Biochemist: The site on this target, histone H1 from Cyanidiaceae (perhaps only one domain of it), poses a mixed chemical problem. Its helices set greasy residues such as M10, L14 and A18 among acids (E7, E15, E21, D22, E25) and bases (K17, K44, K45, R48). A binder has to cover the greasy part while putting the right charge opposite each charged neighbor. Ours is a nanobody, and both chains are numbered sequentially from their first residue.

Target sequence: MVGNNTEAGMAKFLELKAAFEDVYEDTTKFFEKGNKAAAVRARKKLLRLREIAQEMRVLIQQTKAQLEQEHKTARTSGGGGGLGADNQVSMGE

Starting nanobody: QVQLVESGGGLVQAGGSLRLSCTASGYDLRKMVIAWYRQAPGKERELVAAIFRSGEIEYADSVKGRFTISRDNTKNTVSLQMDSLKPEDTAVYYCNALGQRPSDYRIAKFWGQGTQVTVSS

In silico complex, binder last:
Amino acid sequence: MVGNNTEAGMAKFLELKAAFEDVYEDTTKFFEKGNKAAAVRARKKLLRLREIAQEMRVLIQQTKAQLEQEHKTARTSGGGGGLGADNQVSMGE
Amino acid sequence: QVQLVESGGGLVQAGGSLRLSCTASGYDLRKMVIAWYRQAPGKERELVAAIFRSGEIEYADSVKGRFTISRDNTKNTVSLQMDSLKPEDTAVYYCNALGQRPSDYRIAKFWGQGTQVTVSS
Repeated sequence: MVGNNTEAGMAKFLELKAAFEDVYEDTTKFFEKGNKAAAVRARKKLLRLREIAQEMRVLIQQTKAQLEQEHKTARTSGGGGGLGADNQVSMGE
Repeated sequence: QVQLVESGGGLVQAGGSLRLSCTASGYDLRKMVIAWYRQAPGKERELVAAIFRSGEIEYADSVKGRFTISRDNTKNTVSLQMDSLKPEDTAVYYCNALGQRPSDYRIAKFWGQGTQVTVSS
């Protein structure tokens, strides 16, 4: 069985949810209560959320590339089925 | 800095129960996302359960219905109640905390040293 980076993926997802909770708190204070200091904090926290989201995008791409390489190796070792696989596109990643 | 300490591990027969605890010095766990991970010999570390500041909880499919994560705010403790234990639950269990740094709002991550859980058949 090929690995799909489950620990790293779930850990990054927990970071994303944690950062979202932080943003939600200050967004609510600003839009519901008019707390102007919360607006400043919310904008900064949104920058951190964006960074974590980008890290997740990178992790997904790296994992996809690794899985595609593993599928190519399995096929070239003489045991591969060619059922619907587009392995040339996968190897271009 | 934050020191996380796990306790409650040990040897138990299949079908038995254990309660793991995670405590911290210097920081308020109520303001953190707390997760339990485990690592069995020869396997990669995996998420077991997490509890968020909102009270939202996530479980791995393999432990749903058997494990319960909970937070005791009066003791600054997060616990993992593990019931109906199976030999495949044998692992080192780690407490992980995610907190927001006030200075730059980045997520700080802290790990405990781990506690061994061994389930014999």

Structural biologist: Everything we discuss, shapes and rankings alike, is computed by a structure prediction model, and no experiment has tested it. In the starting model, the nanobody's CDR2 and CDR3 supply most of the contacts, with help from CDR1 and the framework. The starting design is the current lead until something outperforms it.

Biochemist: The first step combines four mutations: I34M in CDR1, F52L and R53K in CDR2, and R106Y in CDR3. How does it fare?

Structural biologist: It performs on par with the current lead in silico, so the starting design stays. The binder's F52 packs against the target's L14, K17 and E21; L52 keeps K17 and E21 but loses L14. K53 preserves what R53 does, a backbone hydrogen bond to E21 and salt bridges with D22 and E25, probably because lysine is also positively charged. Y106 still packs against R48 but gives up the salt bridge R106 makes with E51. Residue 34 has no steady target contact either way.

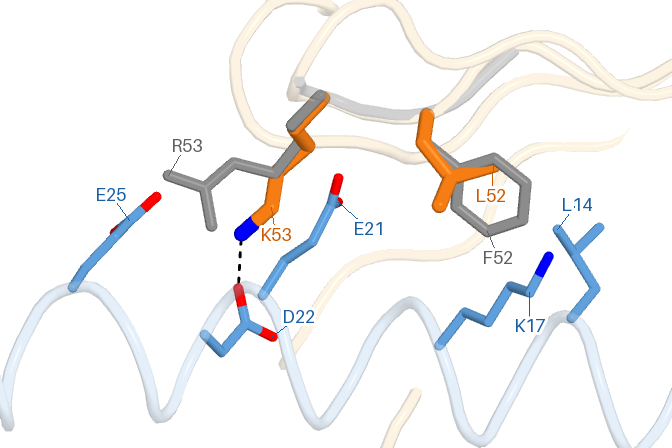
F52L and R53K in close-up, with the old side chains in gray, the new ones in orange and the target's L14, K17, E21, D22 and E25 in blue. Only one of the repeated predictions is pictured each time, with dashes for its possible hydrogen bonds; the description keeps to bonds found in a majority of the models.

Biochemist: Next come V33A in CDR1, R53S in CDR2, and L98F and D104S in CDR3. What happens?

Structural biologist: This step strongly underperforms in silico, and the lead is unchanged. The model no longer places the binder with any confidence, so there are no new contacts to read. In the lead, V33 packs against A18, L98 against L14, and D104's backbone hydrogen-bonds to R48. R53 pairs with D22 and E25, and uncharged serine cannot replace those salt bridges, which may contribute. The four mutations can't be separated.

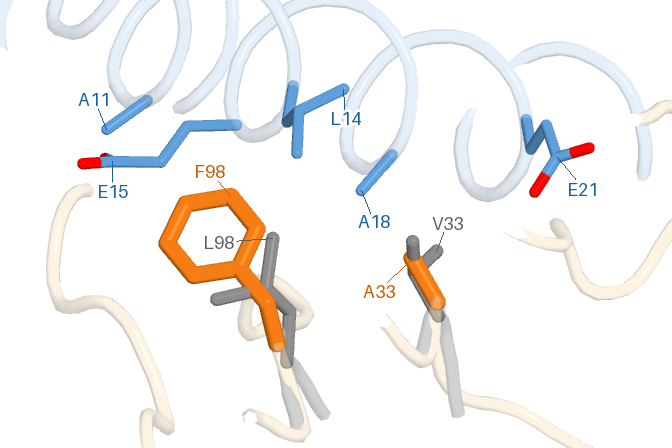
L98F and V33A in close-up, with the variant laid onto the earlier design's pose and the target's A11, L14, E15, A18 and E21 drawn.

Biochemist: What about V33Y in CDR1 together with F52A in CDR2?

Structural biologist: The pair falls far behind the current lead, strongly underperforming in silico, and is not carried forward. Again the predicted complex is too uncertain to interpret. What is at stake is V33's contact with A18 and F52's packing on L14, K17 and E21. Alanine is much smaller than phenylalanine and would cover less of that patch, a plausible part of the loss, though Y33 could matter as well.

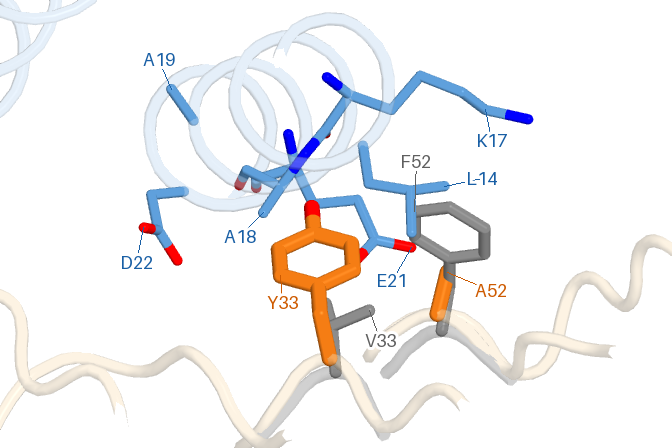
F52A and V33Y in close-up, with the variant laid onto the earlier design's pose and the target's L14, K17, A18, A19, E21 and D22 drawn.

Biochemist: Then R53Y in CDR2, with Y105F, R106N and I107V in CDR3?

Structural biologist: That combination strongly underperforms in silico, so the starting design remains the lead. The model finds no trustworthy arrangement for it. In the lead, Y105 packs on R41, K44 and K45, R106 forms a salt bridge with E51, and I107 only grazes the target. R53 faces the acids D22 and E25, and tyrosine brings no positive charge to them. That may hurt, but the step doesn't isolate it.

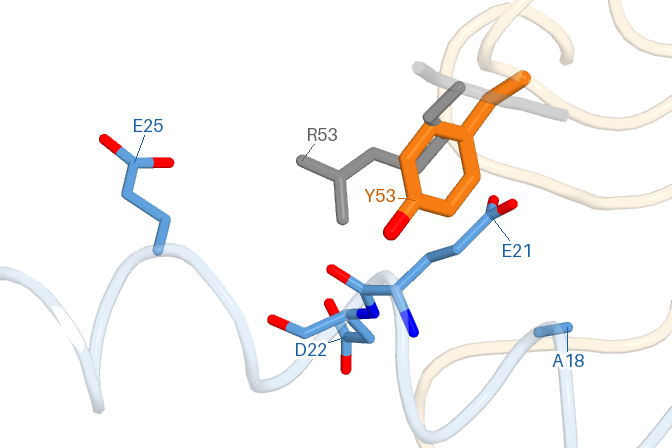
R53Y in close-up, with the target's A18, E21, D22 and E25 drawn.

Biochemist: Now a single mutation in CDR3, K109D.

Structural biologist: On its own, K109D strongly underperforms in silico, and the lead stands. K109 packs on the target's E15 and forms a salt bridge with it, despite having the like-charged K12 nearby. Aspartate reverses the charge, so the likely problem is acid facing acid at E15. With nothing else altered, the loss belongs to this mutation, even though the model gives no reliable pose to confirm the reason.

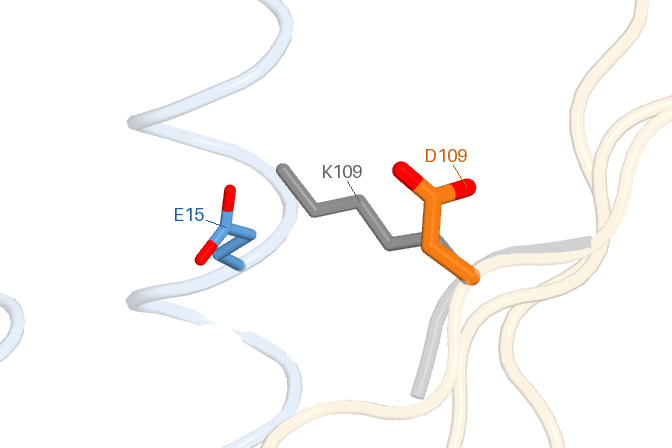
K109D in close-up, with the variant laid onto the earlier design's pose and the target's E15 drawn.

Biochemist: What do K31R in CDR1, R53K in CDR2, and Q100Y and D104T in CDR3 do together?

Structural biologist: They underperform the current lead in silico, though this time the pose is readable. K53 again keeps the backbone hydrogen bond to E21 and the salt bridges with D22 and E25, and residue 31 has no steady contact before or after. Q100 hydrogen-bonds to D22 and K45; Y100 replaces that with packing on A19, D22, K45 and R48. T104 loses the backbone hydrogen bond to R48, and R106 stops packing there. The lost polar contacts may outweigh the added packing, but the step can't say which mutation is responsible. The lead stays put.

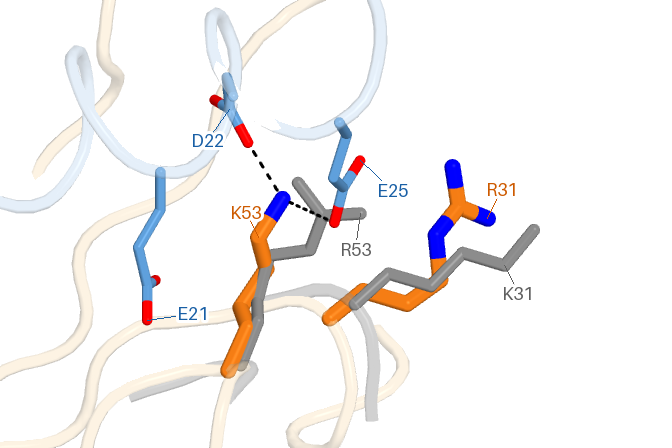
R53K and K31R in close-up, with the target's E21, D22 and E25 drawn.

Biochemist: And F52N, S54D and E56I in CDR2, plus D104E in CDR3?

Structural biologist: This one strongly underperforms in silico and is dropped, with no dependable pose. In the lead, F52 packs on L14, K17 and E21, S54 hydrogen-bonds to E21 through its backbone and also its side chain, and E56 forms a salt bridge with K17. Isoleucine has no charge to offer K17, while D54 would bring an acid toward E21. Either could contribute, as could the other two mutations.

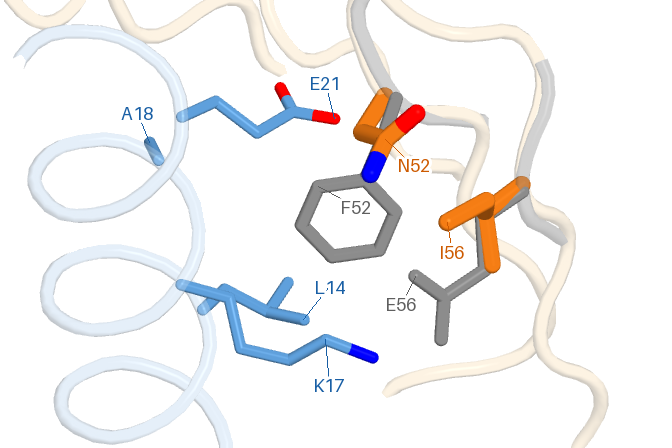
F52N and E56I in close-up, with the variant laid onto the earlier design's pose and the target's L14, K17, A18 and E21 drawn.

Biochemist: Next, R53K in CDR2 with Q100Y, Y105G and R106L in CDR3.

Structural biologist: It strongly underperforms in silico, leaving the starting design in the lead. The complex is not predicted with confidence. Y105's packing on R41, K44 and K45 needs a side chain that glycine lacks, and leucine cannot form R106's salt bridge with E51. Those are reasonable suspects, but no single mutation can be blamed.

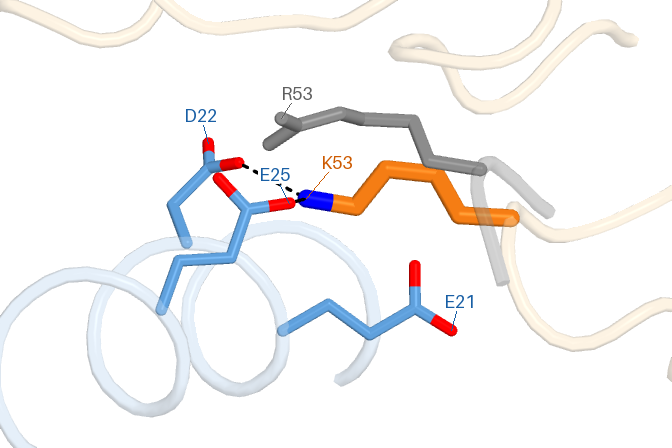
R53K in close-up, with the target's E21, D22 and E25 drawn.

Biochemist: What does E56D in CDR2 do by itself?

Structural biologist: E56D outperforms the lead in silico and becomes the current lead. D56 keeps the salt bridge with the target's K17 and now packs on it too, although it also sits close to the like-charged E21. The shorter acid retains the charge K17 calls for, and the extra packing may explain the gain.

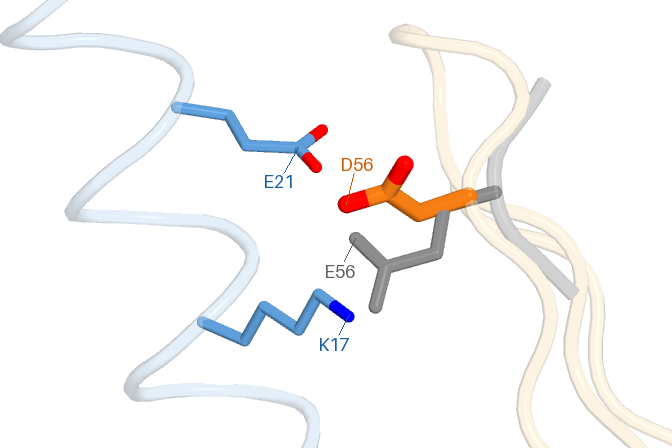
E56D in close-up, with the target's K17 and E21 drawn.

Biochemist: With D56 in place, how does Y105N in CDR3 do?

Structural biologist: It underperforms the current lead in silico, so Y105 stays. The tyrosine packs on R41, K44 and K45, whereas N105 makes only slight contact with K44 and R48. Q100 also loses its hydrogen bond to D22 and its packing there, while E44 in the framework gains a hydrogen bond to the backbone of N4. Asparagine's smaller side chain probably covers too little here.

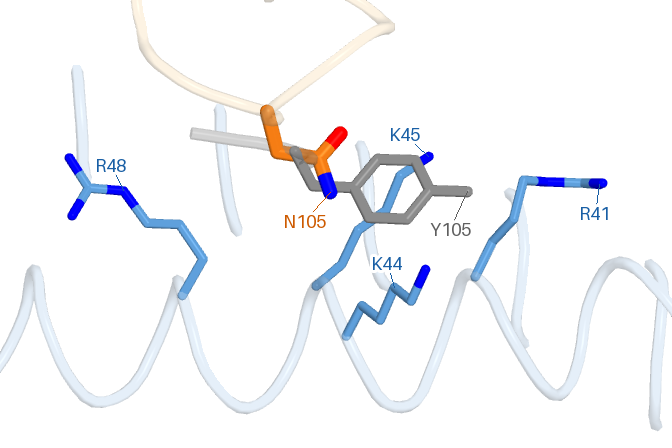
Y105N in close-up, with the target's R41, K44, K45 and R48 drawn.

Biochemist: Then F52W, R53H and E58L in CDR2, with L98R in CDR3?

Structural biologist: The step strongly underperforms in silico, and E56D remains the only mutation carried. No pose is reliable enough to read. The lead has F52 on L14, K17, A18 and E21, R53 in salt bridges with D22 and E25, E58 in one with K17, and L98 packed on L14 and E15. Leucine at 58 removes a charge that K17 can pair with, which may matter, but the four effects are tangled.

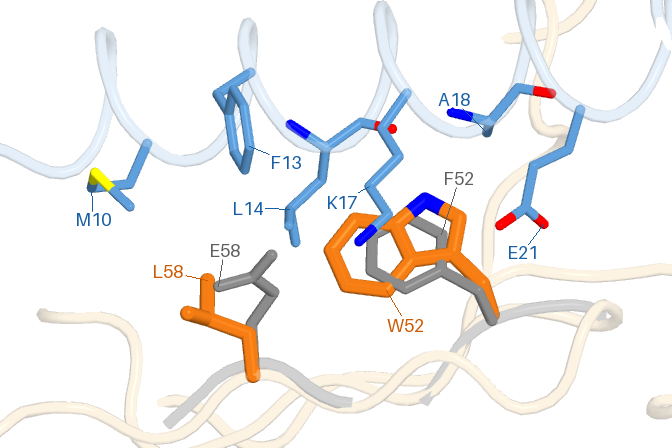
F52W and E58L in close-up, with the variant laid onto the earlier design's pose and the target's M10, F13, L14, K17, A18 and E21 drawn.

Biochemist: Back to position 105, this time with Y105G alone.

Structural biologist: Y105G underperforms in silico, and the current lead holds. Glycine has no side chain to pack on R41, K44 and K45, the likeliest reason for the loss. Other contacts go too: S54's backbone hydrogen bond to E21, and both the hydrogen bond and packing between Q100 and D22.

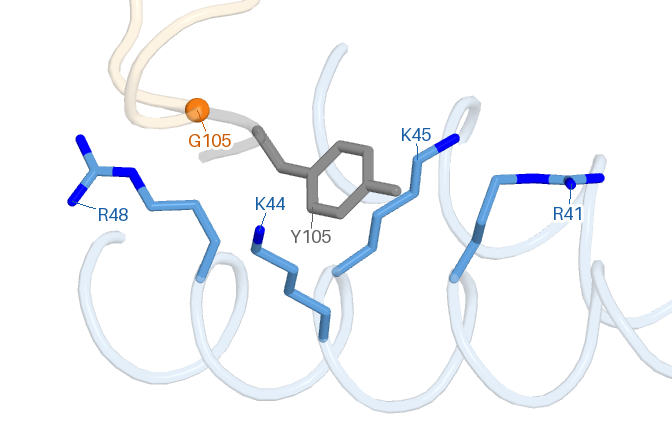
Y105G in close-up, with the target's R41, K44, K45 and R48 drawn.

Biochemist: What about A35K in CDR1, R53G and S54T in CDR2, and R106Q in CDR3?

Structural biologist: Together they strongly underperform in silico, and nothing is carried forward. The model can't settle on a complex. A35 merely brushes L14 in the lead, S54 hydrogen-bonds to E21, and R106 pairs with E51 while lying near the like-charged R48. Glycine at 53 loses the positive charge facing D22 and E25, a possible cause among several.

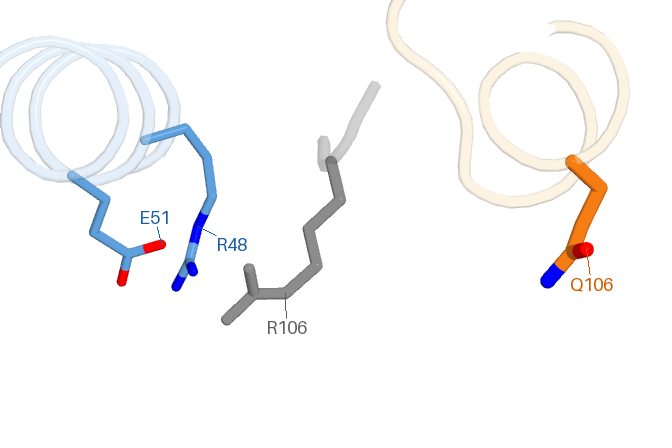
R106Q in close-up, with the variant laid onto the earlier design's pose and the target's R48 and E51 drawn.

Biochemist: Next are two CDR3 mutations, Q100R and K109H.

Structural biologist: The pair outperforms the lead in silico and replaces it. R100 trades Q100's hydrogen bond to D22 for a salt bridge, though it lies near the like-charged K45. H109 packs on A11 and E15 and hydrogen-bonds to E15, in place of K109's salt bridge. R106 loses its salt bridge with E51, so the gain comes at some cost. The positive charge opposite D22 may help, but the two mutations are not tested apart.

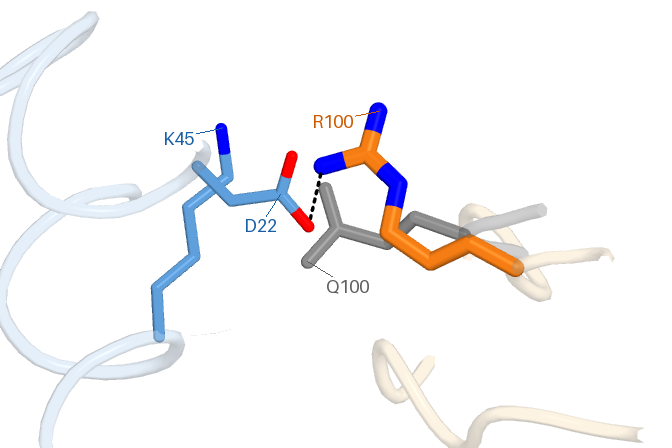
Q100R in close-up, with the target's D22 and K45 drawn.

Biochemist: And L29I in CDR1, alone?

Structural biologist: L29I performs on par with the current lead in silico, so it isn't adopted. Neither side chain has a steady target contact, which fits the lack of change.

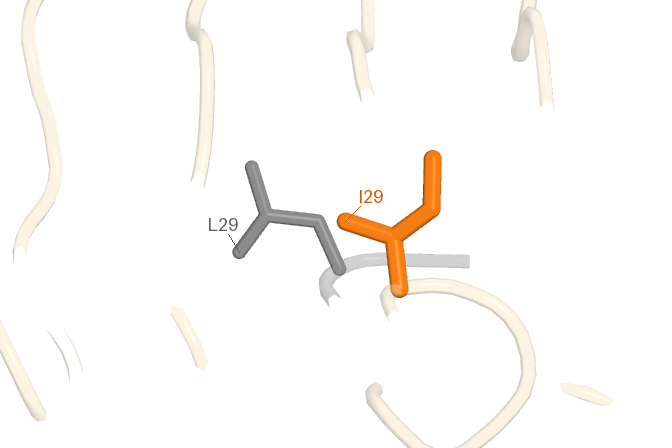
L29I in close-up, with no target residue near enough to be drawn.

Biochemist: Now L29I again, with M32L in CDR1 and Y105N and I107Y in CDR3.

Structural biologist: This step outperforms the current lead in silico and takes its place. I107 packs only on E15; Y107 packs on E15, A18, A19 and I52 and hydrogen-bonds to D22. N105 keeps packing on R48 but loses K44 and K45. E44 shifts its backbone partner from E7 to N4. The larger aromatic side chain at 107 probably helps by covering more of the greasy surface, but the step doesn't isolate it. Positions 29 and 32 have no steady target contact.

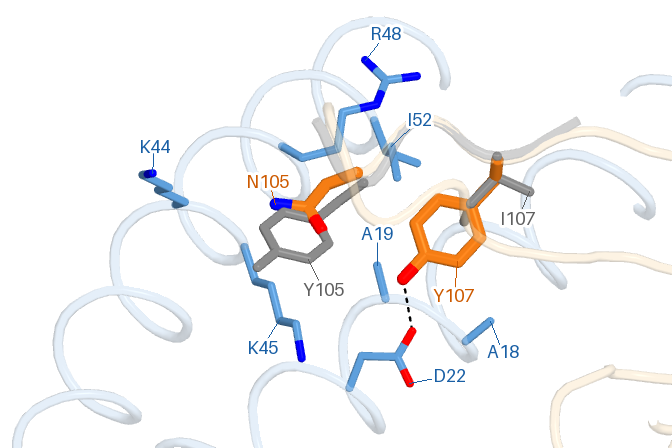
I107Y and Y105N in close-up, with the target's A18, A19, D22, K44, K45, R48 and I52 drawn.

Biochemist: So which design is the best overall?

Structural biologist: This last one. It carries L29I, M32L, E56D, Q100R, Y105N, I107Y and K109H, and it strongly outperforms the starting design in silico, with a confidently predicted interface.

Final nanobody: QVQLVESGGGLVQAGGSLRLSCTASGYDIRKLVIAWYRQAPGKERELVAAIFRSGDIEYADSVKGRFTISRDNTKNTVSLQMDSLKPEDTAVYYCNALGRRPSDNRYAHFWGQGTQVTVSS

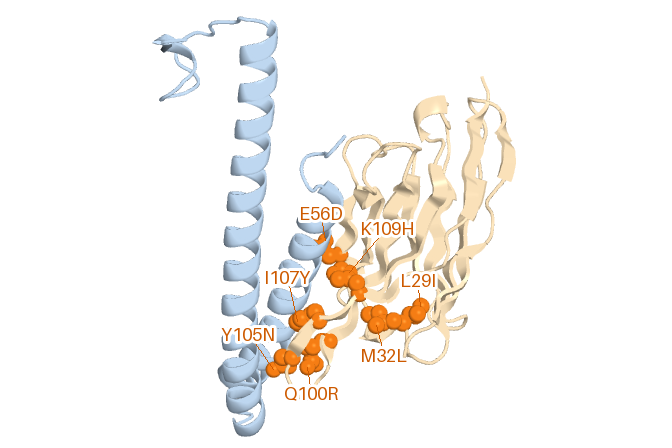
The whole final complex, with the target in pale blue, the binder in pale orange and the side chains that differ from the start as orange spheres.

Biochemist: What does this target want from a binder, then?

Structural biologist: The predictions favor greasy side chains over the L14 region: F52, L98 and the framework's L47. Leucine is tolerated at 52 within one combination, while the groups containing alanine, asparagine or tryptophan there all fail.

Around that patch, charge matters. The predictions favor a positive residue at 53, facing D22 and E25. Lysine keeps those contacts wherever the pose is readable, and every group with an uncharged residue or histidine there does badly. R100 adds a second partner for D22. K17 favors acids at 56 and 58, and aspartate at 56 is the best-supported choice because it is tested alone. Opposite E15, histidine or lysine is acceptable at 109, while aspartate is clearly disfavored.

Biochemist: And position 105?

Structural biologist: That one depends on context. Losing the tyrosine costs performance in both single tests, yet N105 is accepted alongside Y107, whose broad packing may compensate. Y107 itself looks favorable, but it's never tested alone. S54 is best left as it is, since it hydrogen-bonds to E21 and both groups that change it fail. In the framework, E44 and R45 are worth keeping for their predicted contacts with the target's first loop and E7. Above all, avoid placing acids against E15 or E21 without a compensating contact, such as the one D56 makes with K17.